# Fitting a helical minibinder to a DUF1987 domain

The site on this bacterial DUF1987 domain-containing protein poses a problem of mixed chemistry. One helix presents a cluster of acidic side chains, a neighbouring stretch carries an arginine, and small polar and hydrophobic residues lie between them. A binder must accommodate both kinds of charge while covering the middle.

Target sequence: MKNLEQEGSFKLPSLSLNANSGVLELAGKSIPERTSEFYDPVLAWIDEYSQSPQEETIFNVKLEYCNSSSTRYLMDILERLERIFKEGKKVTVNWYYEEDDEDMLDLGQSYSVPLTIPINMILVPVD

Starting binder, 84 residues: NREIESLIEEVSYNRKRGNEGVMEVLLEQVEKLVEKFKSEVTEEQRKELEDILEEAKEDVEKEEPVFAFHHMGMTLRKLRDFTQ

Predicted complex (target, then binder):
């Protein structure tokens, strides 16, 4: 299947979904005006990937900001990864948060409560 | 200040334990605290707080604790920052 690569903008995160490596990444700011237009292709890609996933899938979340509609799509992504994990493949989430960003830290910790996939909280120092 | 910090800690504590049964009680406490400090914030800050709080209300009604606790925490942290 094809990889999905997309450069970010001020309102949209960069996107790198690599089926050969199993490395998936979102980076930047997620403030889409039409959230479903950005994320529905991501969910469809992950649904196809999950039919024959790599032995290890790594999801890097490097978001500087995430609006409320985006947080719900992130949950949808994580639930799909949880299903891959429960089917016996290794799944790891790396959740990056800036040192002074209490909201982003809280969001990552909140996702880890209902899920069993490991979510690693990775601190990014400021200056 | 101390009131806001104490409620931030209480919301965080219950989030970590998955205590969804207290979402409505905590939401009511957050609402009361925002109302208490309403005159100490600008109109723009008040609208921002109320917008996030409306998200939290919807989360509680939908029984979605992940988002409910997160939005309650966001509301309180912004209230703390606005009133410093």
């Amino acid at each position: 299947m094809k990889n999905l690569e997309q450069e970010g903008s001020f309102k949209l995160p960069s996107l790198s979904l690599n089926a050969n490596s199993g490395v998936l990444e979102l980076a930047g700011k997620s403030i889409p005006e039409r959230t479903s237009e950005f994320y529905d292709p991501v969910l469809a890609w992950i649904d196809e990937y999950s039919q024959s996933p790599q032995e290890e899938t790594i999801f890097n979340v490097k978001l500087e900001y995430c609006n409320s509609s985006s947080t719900r799509y992130l949950m949808d992504i994580l639930e799909r990864l949880e299903r891959i994990f429960k089917e016996g493949k290794k799944v790891t989430v790396n959740w990056y948060y800036e040192e002074d960003d209490e909201d982003m830290l809280d969001l990552g910790q909140s996702y880890s409560v209902p899920l069993t996939i490991p979510i690693n909280m990775i601190l990014v120092p400021v200056d | 200040n101390r009131e806001i910090e104490s409620l931030i800690e209480e919301v965080s504590y219950n989030r970590k334990r998955g205590n969804e049964g207290v979402m409505e009680v905590l939401l009511e406490q957050v609402e009361k605290l925002v109302e208490k400090f309403k005159s100490e914030v600008t109109e723009e800050q008040r609208k921002e707080l109320e917008d996030i709080l409306e998200e939290a209300k919807e989360d509680v009604e939908k029984e979605e604790p992940v988002f409910a606790f997160h939005h309650m925490g966001m509301t309180l942290r912004k209230l703390r920052d606005f009133t410093q």

All structures here are predicted, and each swap's effect is inferred from computation rather than measured. Every variant is built on, and compared with, the best design so far, called the parent. Swapped residues always belong to the binder.

## 1. Arg15Gln and Val22Ile

Arg15, on helix 1, forms a salt bridge with target Asp106, hydrogen-bonds to Gln109 and lies against Gln109 and Ser110. Val22, on helix 2, has no steady target contact. Predicted affinity is essentially unchanged, and the parent stays. Gln15 hydrogen-bonds to target Asp106 and Ser110, which may compensate for the lost charge pair, while Ile22 remains off the interface.

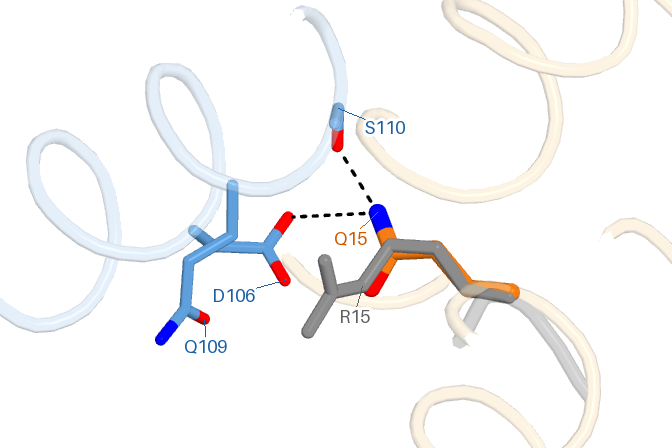
Arg15Gln beside target Asp106, Gln109 and Ser110, with the old side chain gray, the new one orange and target residues blue. Throughout, dashed lines are the polar contacts of just the one model drawn; only those that persist from model to model count as bonds in the text.

## 2. Glu64Trp and Phe67Tyr

The loop residue Glu64 pairs with target Arg72, and Phe67, on helix 4, rests on target Thr71, Arg72 and Met75. The variant ranks worse and is dropped. Trp64 touches Arg72 without a salt bridge. Tyr67 hydrogen-bonds to the Thr71 backbone and keeps Thr71 and Arg72, but leaves Met75. A hydroxyl may sit poorly in this partly nonpolar patch, though either swap could be responsible.

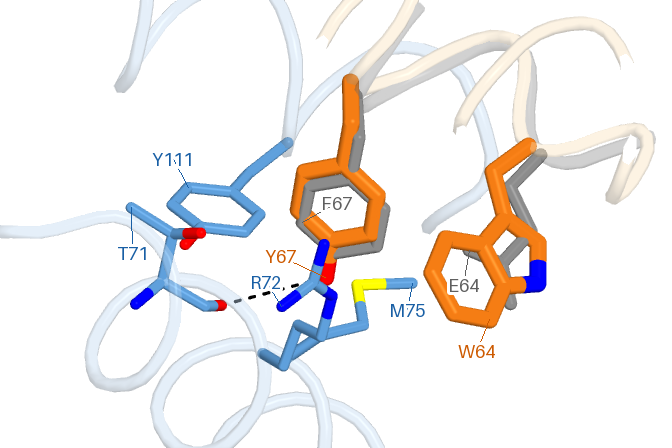
Phe67Tyr and Glu64Trp with target Thr71, Arg72, Met75 and Tyr111.

## 3. Arg15Phe and Phe67Leu

These swaps remove Arg15's bonds to target Asp106 and Gln109, and the ring that covers target Thr71, Arg72 and Met75. Predicted affinity decreases sharply, so the parent stays. Phe15 lies on target Ser110 and Val113, Leu67 misses Met75, and binder Arg77 stops packing against target Asp103. Unlike glutamine, phenylalanine cannot hydrogen-bond to Asp106, a plausible part of the cost.

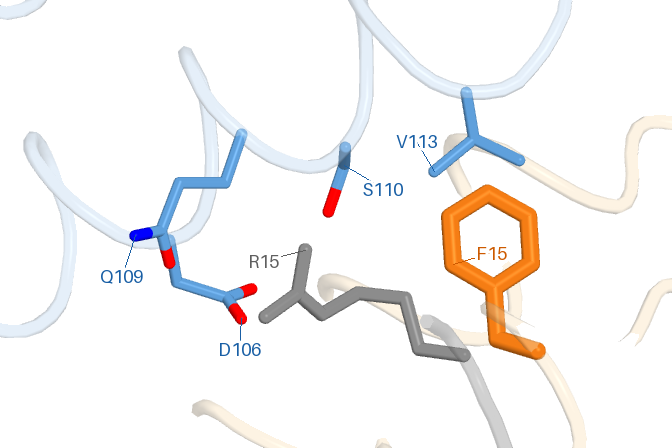
Arg15Phe with target Asp106, Gln109, Ser110 and Val113.

## 4. Arg15Tyr and Arg77Ala

Arg15 pairs with target Asp106. Arg77, on helix 4, lies across target Glu102, Asp103 and Asp106, forming salt bridges with both aspartates. By the score this variant is far inferior, and it is discarded. It has no reliable predicted placement, so new contacts are unknown. Removing both positive partners of Asp106 probably leaves the acidic cluster poorly matched.

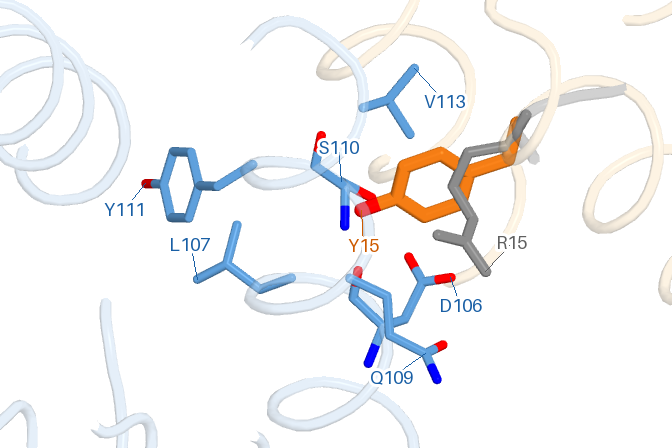
Arg15Tyr laid onto the parent's pose, near target Asp106, Gln109, Ser110 and Val113.

## 5. Gly18Val and Arg80Lys

Gly18, in a loop, just grazes target Val113, while Arg80, on helix 4, pairs with target Glu102. The modelled interaction gets much weaker, and neither swap is kept. Val18 does settle against Val113, but Lys80 finds no steady partner. Binder Arg15 loses its Gln109 hydrogen bond, and Arg77 its packing on Asp103. Binder Glu55 meets target Ser68, while binder Lys62 approaches the like-charged Arg72. Lysine's shorter reach, or a branched residue straining the loop, could explain the decline.

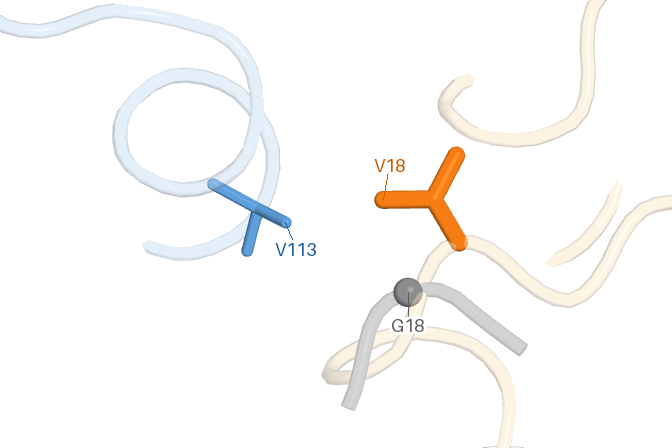
Gly18Val beside target Val113.

## 6. Glu64Lys and Phe67Arg

Both old residues meet target Arg72, Glu64 through a salt bridge and Phe67 through packing that extends to Thr71 and Met75. Predicted affinity is far lower, and the parent stands. The binder cannot be placed with confidence. Two new positive charges beside Arg72, one replacing a hydrophobic ring, are the likely difficulty.

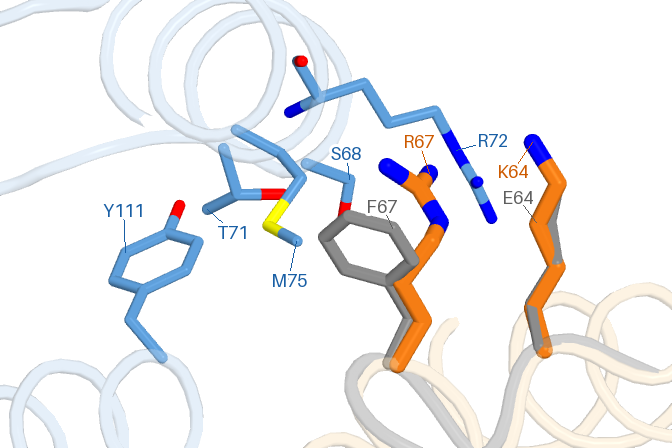
Phe67Arg and Glu64Lys laid onto the parent's pose, near target Thr71, Arg72 and Met75.

## 7. Val25Glu and His71Tyr

Val25, on helix 2, makes no steady contact, and His71, on helix 4, only brushes target Ser68. Predicted affinity increases, and this variant becomes the parent. Tyr71 rests on Ser68 and hydrogen-bonds to target Thr71. Binder Glu55 gains a salt bridge with Arg72 and Phe67 reaches target Tyr111, although Arg77 loses packing on Asp103. The longer, hydroxyl-tipped ring seems to suit these small polar residues. Glu25 stays off the interface, but an indirect contribution cannot be excluded.

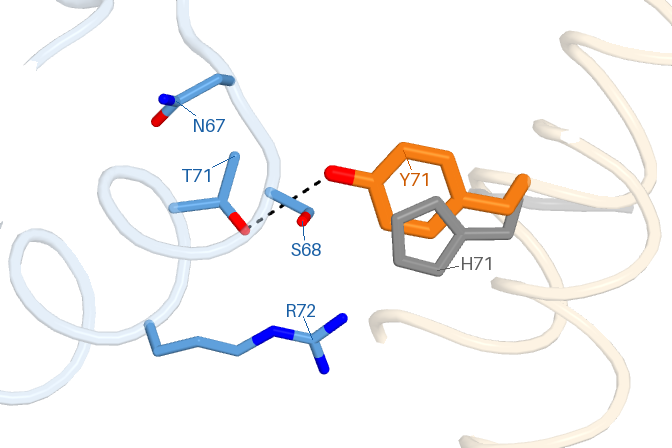
His71Tyr with target Asn67, Ser68, Thr71 and Arg72.

## 8. Lys16Gln and Met74Val

Lys16, on helix 1, skims target Val113, and Met74, on helix 4, sits against target Asp103. The variant ranks better, so both swaps are carried forward. Gln16 lightly touches target Gln109, Ser112 and Val113, and Val74 retains Asp103. Binder Arg77 regains its packing on Asp103, while Arg15 loses packing on Asp106 but keeps the salt bridge. Compact valine may leave Arg77 more room, though these small shifts do not clearly explain the gain.

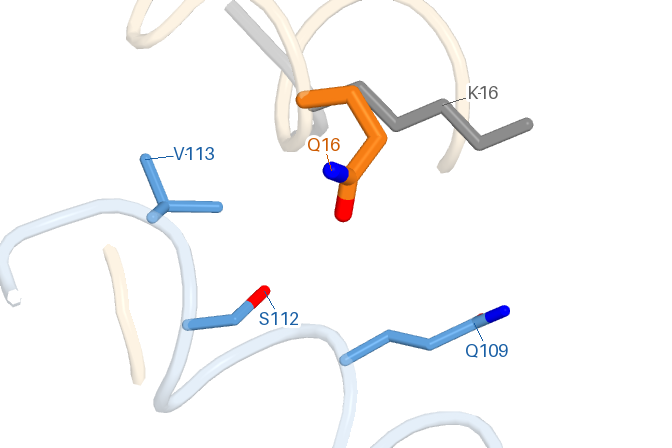
Lys16Gln with target Gln109, Ser112 and Val113.

## 9. Arg15Leu and His70Arg

Arg15 supplies a salt bridge to target Asp106. His70, on helix 4, hydrogen-bonds to that same aspartate and nestles against it and Leu107. Predicted affinity falls steeply, and the variant is set aside. No dependable binding arrangement emerges. Leucine cannot hydrogen-bond through its side chain, and arginine, despite a charge that suits Asp106, may be too long for the histidine's space.

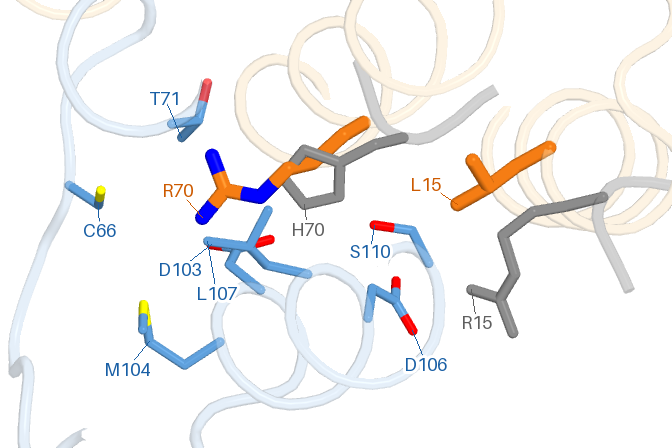
His70Arg and Arg15Leu with target Asp103, Asp106, Leu107 and Ser110.

## 10. Glu55Leu and His70Ile

Glu55, on helix 3, touches target Ser68 and pairs with Arg72, while His70 bonds to target Asp106 beside Leu107. This variant ranks far worse and is not kept. Its position on the target is uncertain. Both swaps put hydrocarbon next to a charge, and isoleucine could leave Asp106 covered without a replacement hydrogen bond.

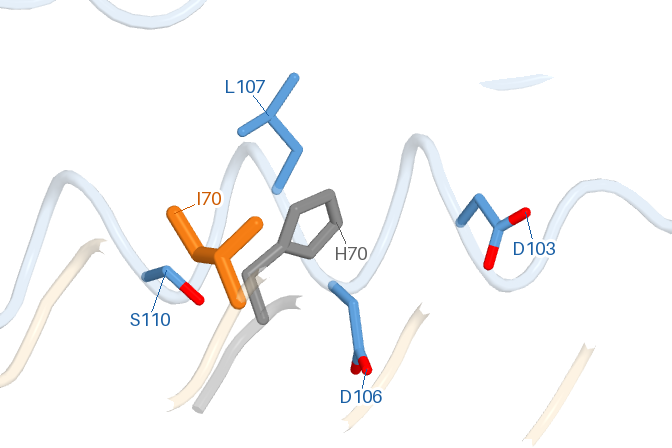
His70Ile with target Asp103, Asp106, Leu107 and Ser110.

## 11. Val74Phe and Arg77Glu

Val74 contacts target Asp103, and Arg77 spans target Glu102, Asp103 and Asp106. The modelled interaction becomes far weaker, leaving the parent in place. The prediction offers no trustworthy complex. Glutamate facing the acidic cluster should be repelled, and a rigid ring at 74 may add crowding.

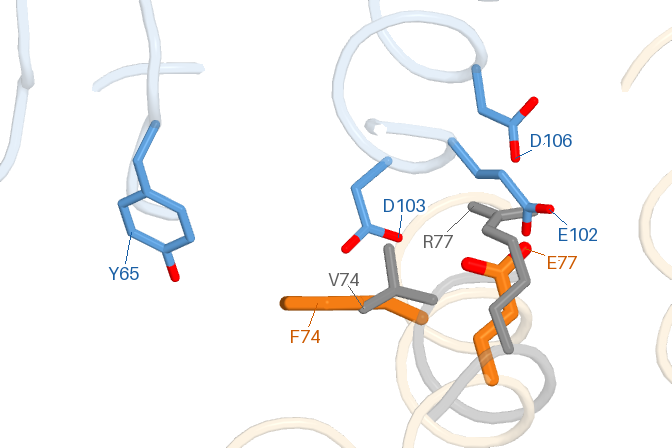
Arg77Glu and Val74Phe with target Tyr65, Glu102, Asp103 and Asp106.

## 12. His70Tyr and Arg77Lys

His70 and Arg77 share target Asp106, and Arg77 also pairs with Asp103. Predicted affinity is much lower, so both swaps are dropped. The docking is too uncertain to read contacts from, even though an aromatic ring and a positive charge are preserved. Tyrosine may be too large, and lysine lacks the broad guanidinium group that can engage two carboxylates at once.

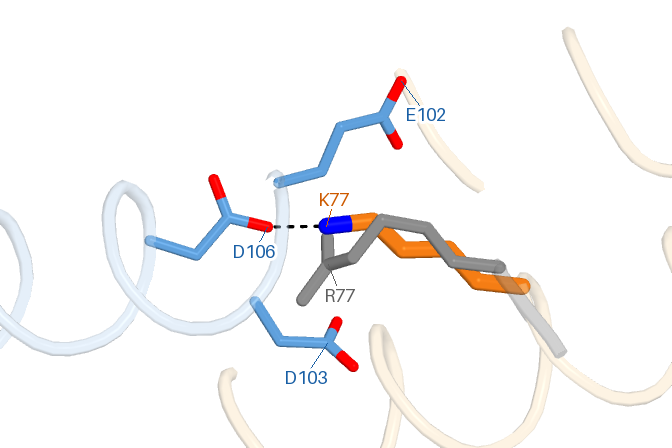
Arg77Lys with target Glu102, Asp103 and Asp106.

## 13. Val74Tyr and Arg77Asn

Val74 rests on target Asp103, which Arg77 holds by a salt bridge along with Asp106. The result is greatly inferior by the score, and the parent continues. Again the binder lacks a credible placement. Short, neutral asparagine probably cannot span the acids, and tyrosine's hydroxyl brings no evident rescue.

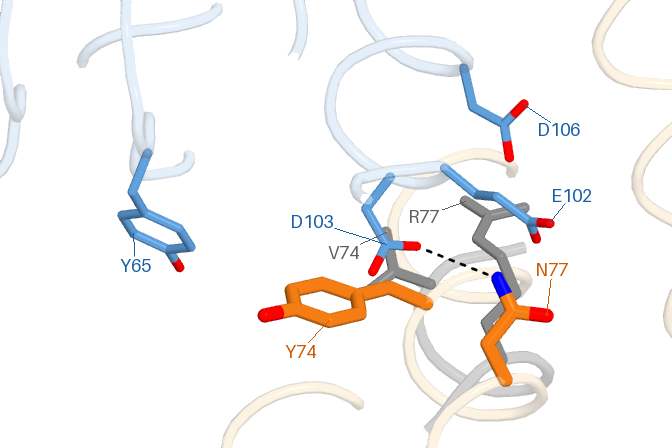
Arg77Asn and Val74Tyr with target Tyr65, Glu102, Asp103 and Asp106.

## 14. Glu64Arg and Phe67Leu

Glu64 pairs with target Arg72, and Phe67 now covers target Thr71, Arg72, Met75 and Tyr111. The variant ranks about level with the parent, which is retained. Arg64 lies against Arg72 despite their like charges, and Leu67 keeps only Thr71 and Arg72. Binder Asp59 loses its Arg72 salt bridge, and Arg77 its packing on Asp103. However, binder Val66 picks up Met75 and Tyr111, and His70 reaches Asp103. This repacking may offset the losses, and the Glu64 salt bridge appears dispensable here.

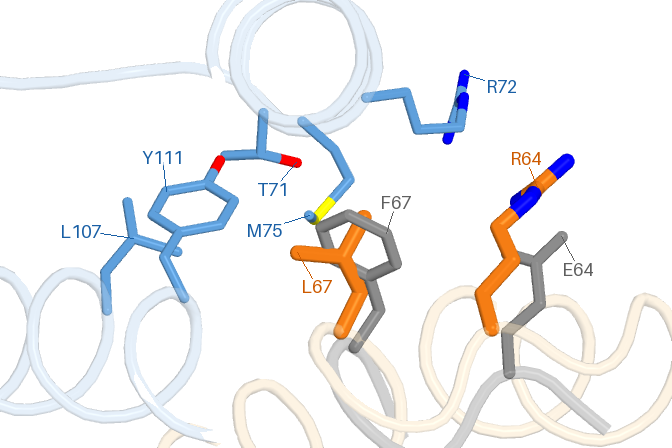
Phe67Leu and Glu64Arg with target Thr71, Arg72, Met75 and Tyr111.

## 15. Arg15Gln and Glu55His

Each old residue forms a salt bridge, Arg15 with target Asp106 and Glu55 with target Arg72. Predicted affinity decreases, and the variant is passed over. Gln15 again hydrogen-bonds to Asp106 and Ser110, while His55 touches only Ser68. Since Arg15Gln is tolerated in variant 1, suspicion falls on the uncompensated loss at 55, although the parent differs.

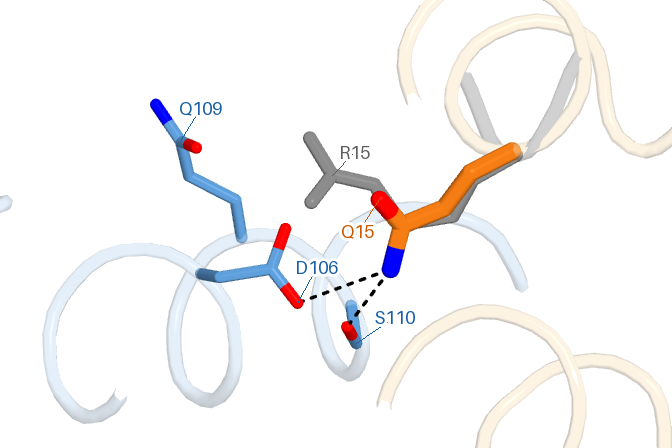
Arg15Gln with target Asp106, Gln109 and Ser110.

## 16. Glu55Trp and Asp59Trp

Both helix 3 acids pair with target Arg72, and Glu55 also touches Ser68. The modelled interaction holds roughly steady, so the parent stays. Trp55 covers target Asn67 and Ser68, while Trp59 hydrogen-bonds to Ser68 and lies on Thr71 and Arg72. Binder Arg15 adds contacts with Gln109 and Ser110, and Val66 shifts from Pro114 to Val113. Phe67 loses packing on Arg72, as does Arg77 on Asp103. Broad aromatic contact apparently makes up for the missing salt bridges.

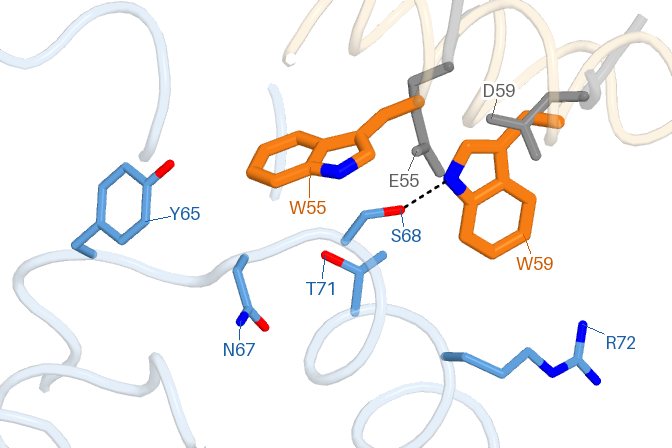
Glu55Trp and Asp59Trp with target Asn67, Ser68, Thr71 and Arg72.

## 17. Gln16Lys and Glu55Asp

Gln16 grazes target Gln109, Ser112 and Val113, and Glu55 reaches target Ser68 and Arg72. Predicted affinity is lower, and the parent is kept. The restored Lys16 only skims Val113, while Asp55 brushes Ser68 and misses Arg72. Binder Arg15 regains packing on Asp106, and Arg77 loses it on Asp103. Aspartate seems too short for the salt bridge, though the reversal at 16 may also contribute.

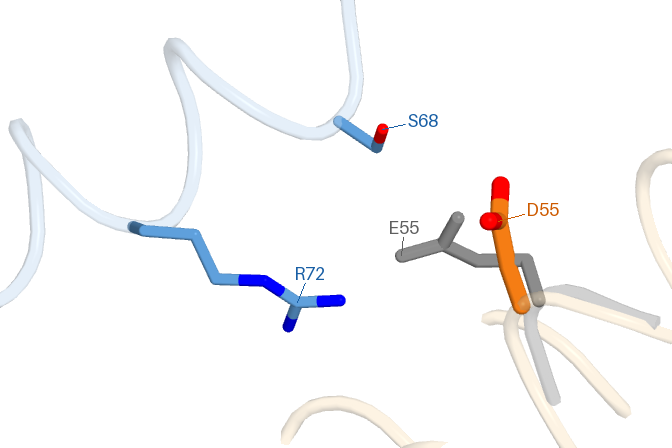
Glu55Asp with target Ser68 and Arg72.

## What this target wants

The best design is variant 8, carrying Lys16Gln, Val25Glu, His71Tyr and Met74Val. It ranks far better than the start, with a confidently predicted interface.

Final sequence: NREIESLIEEVSYNRQRGNEGVMEELLEQVEKLVEKFKSEVTEEQRKELEDILEEAKEDVEKEEPVFAFHYMGVTLRKLRDFTQ

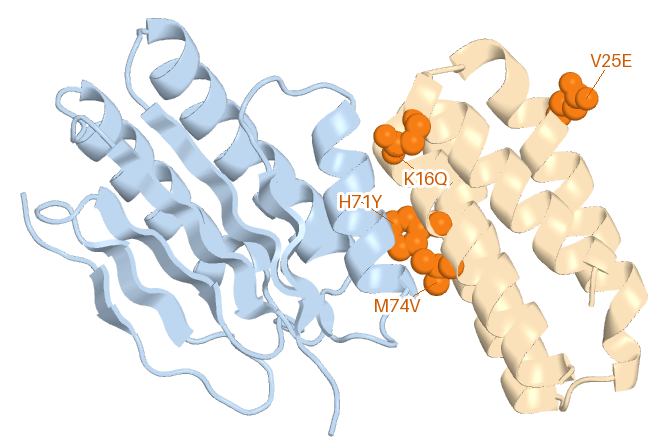
The final complex, with the target pale blue, the binder pale orange and side chains that differ from the start as orange spheres.

Since swaps come in pairs, individual preferences remain inferences. Against the target's acidic helix, the predictions favor binder Arg77 spanning Asp103 and Asp106, His70 between Asp106 and Leu107, and Arg80 at Glu102. Every variant replacing one of these ranks far worse, even when lysine preserves the charge. Position 15 suits a flexible hydrogen-bond donor, preferably arginine, with glutamine possible.

In the middle, the predictions favor hydrophobic binder residues at 66 and 67, with Val66 on target Ser110 and Pro114, and Phe67 on Met75 and Tyr111. Leucine at 67 is tolerated in one setting. They also favor Tyr71 beside target Ser68 and Thr71, and compact Val74 together with Gln16. Around target Arg72, binder Glu55, Asp59 and Glu64 supply complementary charge, but this side is more adaptable and accepts paired tryptophans at 55 and 59.

The predictions argue against an acid at 77, nonpolar or aromatic residues at 15, rings at 74, a shortened acid at 55, and positive charges at both 64 and 67.